Designing a minibinder against a pectinesterase inhibitor-like protein

This site on a pectinesterase inhibitor-like protein from Cucurbitaceae mixes two kinds of chemistry. Its helices present valine, leucine, isoleucine and tyrosine side chains, while aspartate and glutamate lie close by. A binder has to cover the nonpolar surface while leaving those acidic groups either water or a polar partner. The candidate here is a helical minibinder of 70 residues.

Target sequence: MANSNLAAFLLFLIFFTSIPFPHTSASPNDVVASYICPNTRNPPFCSKIVHSAATADLKILAGYTLNLARATAGDGLRLARSLAATAADRRLKQRYSSCAANYDGAFAHIGQARKYLADGAYDYVADLTSGVAAAVEKCLGKLKLPPRGPSAVTKKGNTVEDLCSIVLVLAELLPGTEIEIDGIGN

Starting binder sequence: SEKDQVNVMKLLIVTFKKAFEKGEIDPESGRDAALDVLDYLKEQNSPEFLKIYYSFKEWLVKNGFISEDD

In the starting model, binder helix 1 makes most of the contacts, reaching the target around Pro28 to Tyr35, Ala56 and Asp57, and Glu172 to Thr177. Every change below is made to the binder, and each trial is compared with the parent sequence, meaning the best design up to that point. All structures and binding outcomes described here are computed, and none is measured.

Trial 1 combines Phe16→Leu in helix 1 with Glu24→Tyr in the following loop, and scores far below the parent sequence. Beforehand, binder Phe16 has no consistent target contact and Glu24 only grazes target Asn5. The variant cannot be placed reliably on the target, so contacts do not explain the loss, and neither change can be singled out.

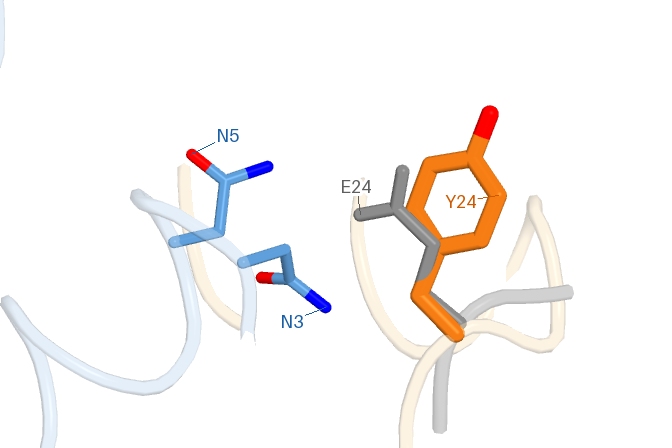
Glu24→Tyr near target Asn3 and Asn5, overlaid on the parent's pose, with the old side chain in gray, the new one in orange and target residues in blue. Only one of the repeated predictions is pictured each time, with dashes for its possible hydrogen bonds; the discussion ignores those that don't recur across predictions.

Trial 2, Ile52→Lys in helix 3, underperforms in silico. The isoleucine makes no lasting contact with the target, whereas the lysine forms a salt bridge with target Glu180 in a shifted pose. An exposed ion pair may be worth too little to pay for that shift, or for losing a nonpolar side chain that could support the binder's fold.

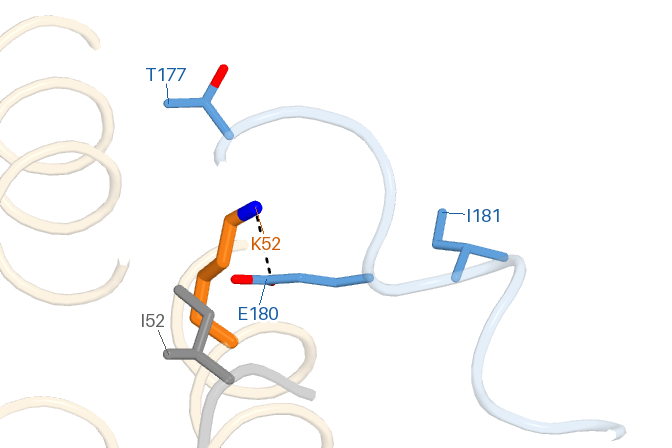
Ile52→Lys beside target Thr177, Glu180 and Ile181.

Trial 3 makes Leu12→Ile and Thr15→Val in helix 1, and the pair is predicted to stabilize the complex. Binder Leu12 rests against target Phe9 and Tyr35; with the pose adjusted, Ile12 keeps only Tyr35. Binder position 15 meets Tyr35 both before and after. Valine has nearly the shape of threonine, with a methyl in place of the hydroxyl, so it plausibly suits the aromatic ring better, though the two changes share the credit. Both are carried forward in the new parent sequence.

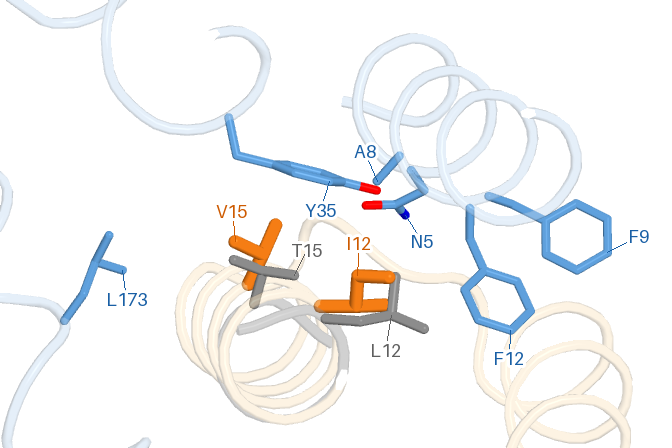
Leu12→Ile and Thr15→Val with target residues including Phe9, Phe12, Tyr35 and Leu173.

Trial 4 places Ala33→Leu and Tyr40→Phe in helix 2 and scores below the parent sequence. In that parent, binder Ala33 has no regular target partner and Tyr40 just brushes target Ile19. Afterward, Leu33 lies against target Leu11 and Phe40 against target Phe21. These nonpolar pairings look reasonable and do not explain the decline, although they come with a repositioning of the binder.

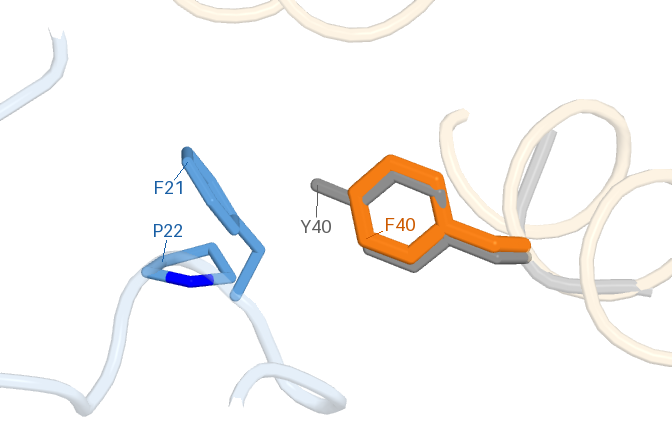
Tyr40→Phe near target Phe21 and Pro22, with the parent binder overlaid on the new pose.

In trial 5, Asn7→Trp in helix 1 and Tyr40→Val in helix 2 are together predicted to destabilize the complex. Binder Asn7 sits against target Ala56 and Asp57. Tryptophan keeps both, hydrogen-bonds to Asp57 and reaches target Leu58, Leu174 and Thr177. As the pose moves, binder Val40 meets target Phe9, and binder Asp4 gains a hydrogen bond to the backbone of target Ala56. More contacts evidently need not mean a better design: accommodating the indole may be costly, or the binder may miss its tyrosine.

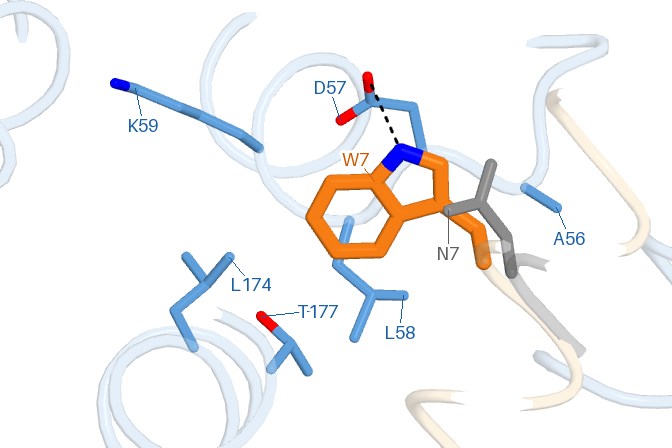
Asn7→Trp among target Ala56, Asp57, Leu58, Lys59, Leu174 and Thr177.

Trial 6, with Val8→Leu and Val15→Met in helix 1, underperforms the parent sequence in silico. Binder Val8 touches target Pro28 and Val31, but leucine retains only Val31, while Met15 stays on target Tyr35. In the altered pose, binder Lys18 gains a salt bridge with target Glu172, and binder Asp4 leaves target Ala56. One reading is that longer side chains displace a helix that the compact valines seat well.

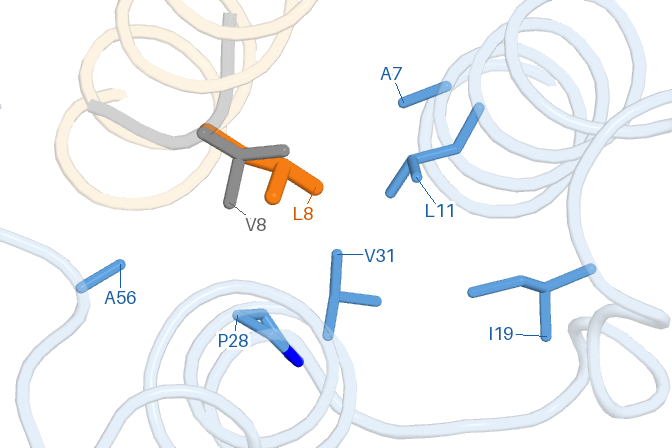
Val8→Leu with target residues including Pro28, Val31 and Ala56.

Trial 7 pairs Val8→Ala in helix 1 with Glu24→Pro in the loop, and it scores far below the parent sequence. Alanine still reaches target Pro28 and Val31, while proline gives up the glutamate's faint contact with target Ser4 and Asn5. The binder moves, bringing its Ile12 onto target Val31 and its Asp4 into a hydrogen bond with the backbone of target Ala56. Little here accounts for so large a drop. Trial 1 also replaces Glu24, which suggests that the loop depends on it, but neither trial isolates that change.

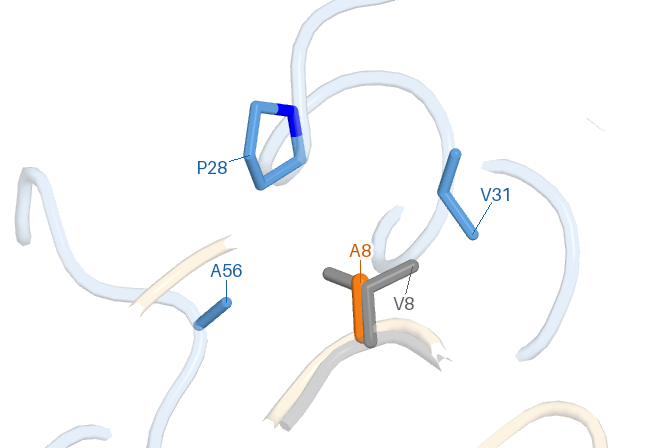
Val8→Ala near target Pro28, Val31 and Ala56, with the parent binder overlaid on the new pose.

Trial 8 introduces Lys17→Arg and Lys18→Val in helix 1 and is predicted to destabilize the complex. Arginine makes a glancing contact with target Gly176, where the lysine has no steady one. Binder Lys18 lies along target Glu172 and Leu173, whereas valine, in a shifted pose, scarcely reaches Leu173. The likely cost is the loss of a long, positive side chain suited to a leucine and a glutamate side by side, though the arginine may contribute.

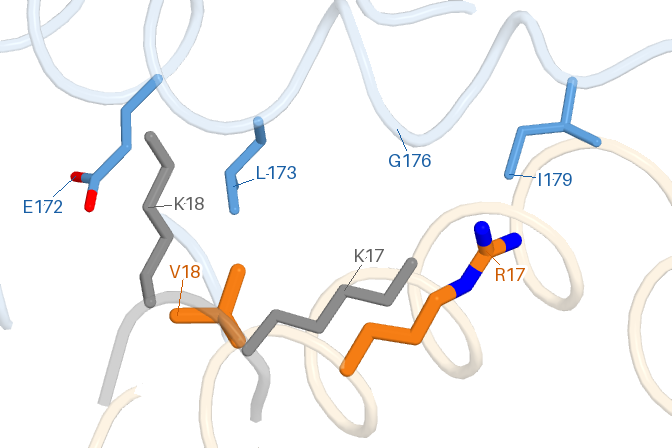
Lys17→Arg and Lys18→Val beside target Glu172, Leu173, Gly176 and Ile179.

Trial 9, Asp32→Ile in helix 2, scores about level with the parent sequence. The pose moves, but neither side chain engages the target consistently, which may be why such different chemistry is tolerated. The change is not kept.

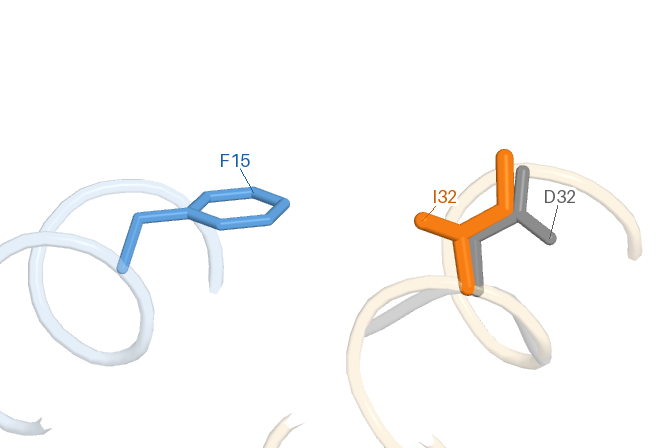
Asp32→Ile near target Phe15, with the parent binder overlaid on the new pose.

Trial 10, Val14→Ala in helix 1, outperforms the parent sequence in silico. Alanine touches the same target residues as valine: Leu173, Gly176 and Thr177. The binder resettles so that its Val15 also reaches target Leu173 and its Lys22 forms a salt bridge with target Glu172. A small side chain opposite a glycine probably lets the helices approach more closely, and alanine's strong preference for helices may help too. Ala14 joins the parent sequence.

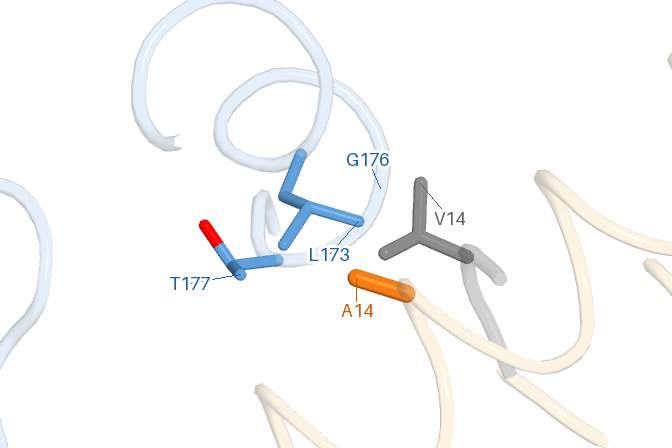
Val14→Ala facing target Leu173, Gly176 and Thr177.

With Leu11→Arg and Lys22→Arg in helix 1, trial 11 is predicted to destabilize the complex severely. In the parent, binder Leu11 nestles among target Val32, Tyr35 and Leu58, and binder Lys22 pairs with target Glu172. The variant yields no dependable bound arrangement. Forcing a charge into the nonpolar cluster is the likelier cause, since the change at position 22 preserves the positive charge.

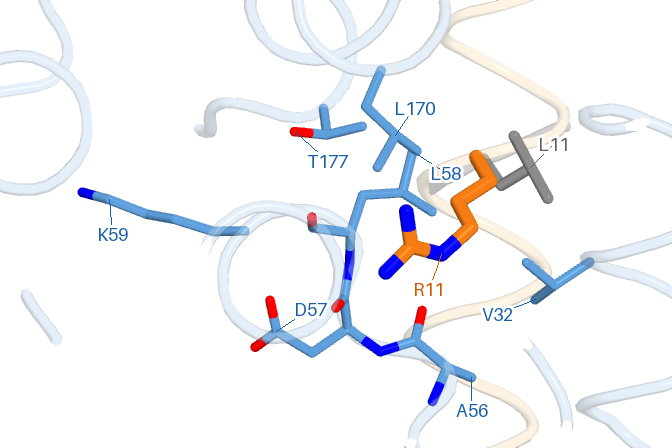
Leu11→Arg overlaid on the parent's pose, with target residues including Val32, Asp57, Leu58 and Leu170.

Trial 12 makes Phe16→Met in helix 1 and Tyr54→Leu in helix 3, leaving the predicted stability essentially unchanged. Neither residue at binder position 16 has a steady target contact, while Leu54 settles against target Ile181, which the tyrosine only skims. In the new pose, binder Ser55 and Glu58 hydrogen-bond to the backbone of target Glu180 and Asp182, respectively. Glu58 also approaches the negative charge of Asp182, so gains and repulsion may cancel. The parent sequence stays.

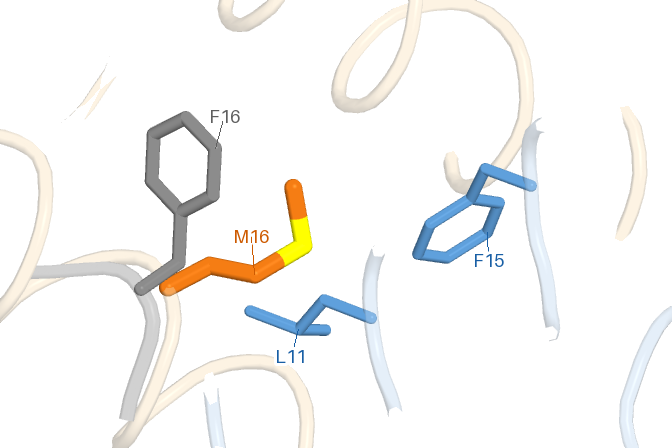
Phe16→Met near target Leu11 and Phe15.

Trial 13, Asn7→Asp with Lys22→Gly in helix 1, scores below the parent sequence. Aspartate keeps the contacts with target Ala56 and Asp57 but sets one negative charge beside another. Glycine loses the salt bridge to target Glu172 and merely brushes target Asn5. The binder shifts, its Ile12 meeting target Phe16 and its own Phe16 and Val37 meeting target Phe12, while its Val8 leaves target Val31 and its Val15 leaves target Leu173. Either electrostatic change could explain the result.

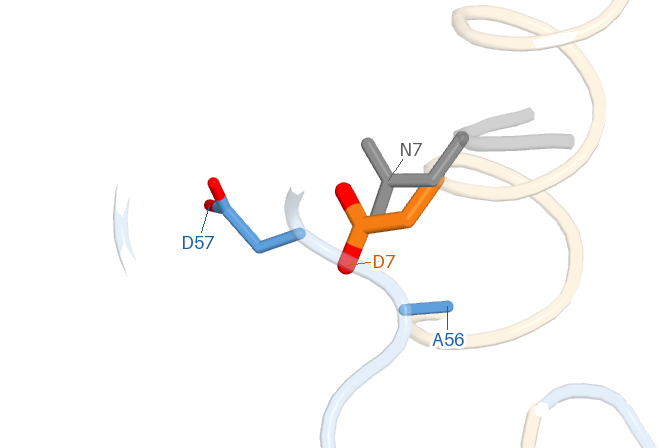
Asn7→Asp beside target Ala56 and Asp57.

Trial 14 brings Gln5→Asp and Asn7→Pro into helix 1 and underperforms in silico. Binder position 5 has no stable target contact either way, and proline still meets target Ala56 and Asp57. Farther along, however, the displaced binder loses the contacts of its Ile12 with target Tyr35 and its Val15 with target Leu173. Proline lacks a backbone hydrogen-bond donor and may distort the helix, although the aspartate could also play a part.

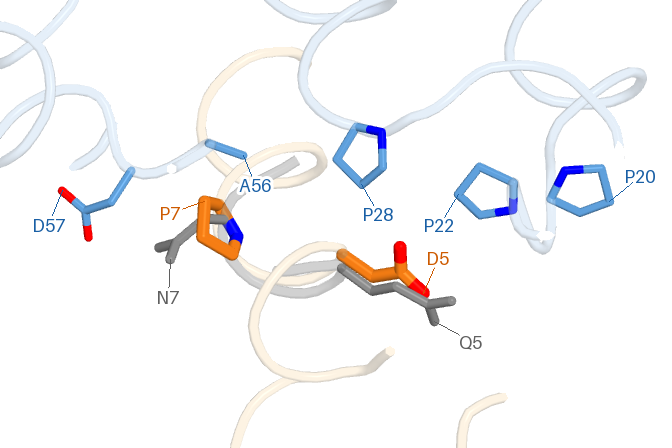
Asn7→Pro and Gln5→Asp with target Pro20, Pro22, Pro28, Ala56 and Asp57.

In trial 15, Gln5→Asn in helix 1 scores roughly the same as the parent sequence. Unlike glutamine, asparagine rests on target Phe21, and a shift lets binder Ser55 hydrogen-bond to the backbone of target Glu180. These additions bring no clear computed benefit, and Gln5 is retained.

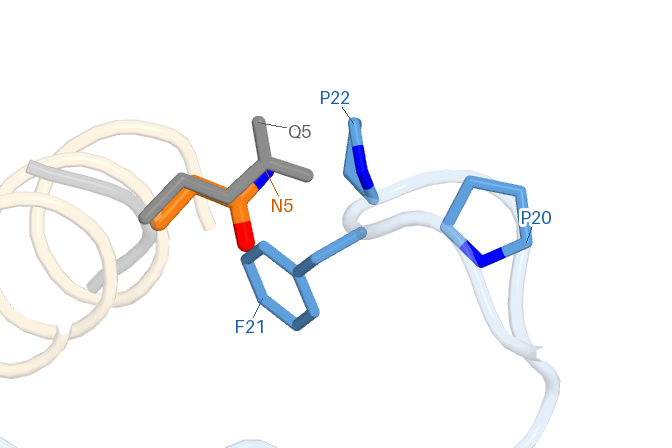
Gln5→Asn near target Pro20, Phe21 and Pro22.

Trial 16 combines Met9→Trp and Leu11→Phe in helix 1 and is predicted to destabilize the complex. Binder position 9 has no persistent target contact before or after. Phe11 keeps the leucine's partners, target Val32, Tyr35 and Leu58, and adds target Val31, Ile36 and Leu173. Its neighbors lose out: binder Val8, Lys10 and Ile12 part from target Val31, Thr177 and Tyr35, respectively. The ring may be too bulky for close packing around it, though an effect of the tryptophan cannot be excluded.

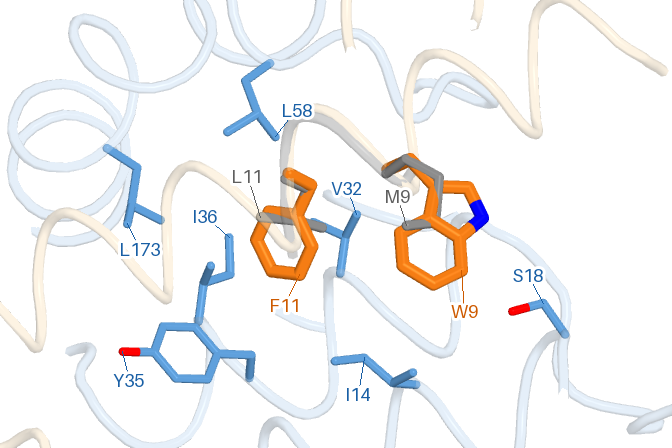
Leu11→Phe and Met9→Trp with target residues including Val32, Tyr35, Ile36, Leu58 and Leu173.

The best design overall comes from trial 10 and carries Leu12→Ile, Val14→Ala and Thr15→Val. It scores far above the starting binder, and its interface is predicted with confidence.

Final binder sequence: SEKDQVNVMKLIIAVFKKAFEKGEIDPESGRDAALDVLDYLKEQNSPEFLKIYYSFKEWLVKNGFISEDD

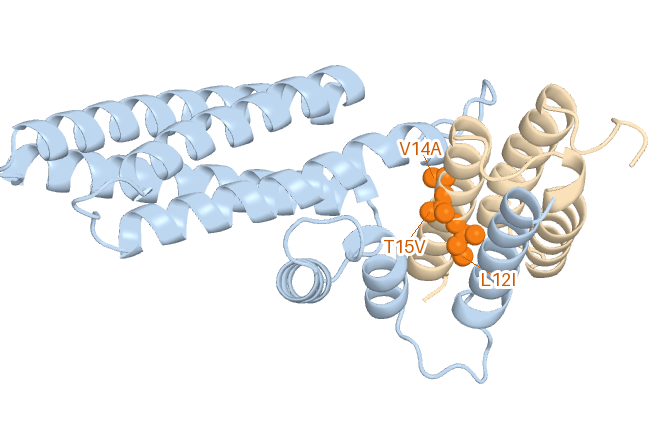
The whole final complex, with the target in pale blue, the binder in pale orange and the side chains that differ from the start as orange spheres.

The predictions favor a binder whose helix 1 presents a compact, nonpolar face. Binder Val8 covers target Pro28 and Val31, binder Leu11 fits among target Val32, Tyr35 and Leu58, and binder Ile12 and Val15 share target Tyr35. At binder position 14, opposite target Gly176, alanine is preferred to valine, the only gain traced to a single change. Around this face, the models favor a small neutral amide at binder position 7 beside target Asp57, and lysines at binder positions 18 and 22 near target Glu172.

The predictions weigh against a charge or an aromatic ring at binder position 11, longer side chains at 8 and 15, and tryptophan, aspartate or proline at 7, and they suggest leaving binder Glu24 alone. Each of these cautions rests on paired changes and remains an inference. Extra contacts from helices 2 and 3 bring no computed gain in these trials, so the close fit of helix 1 appears to matter most.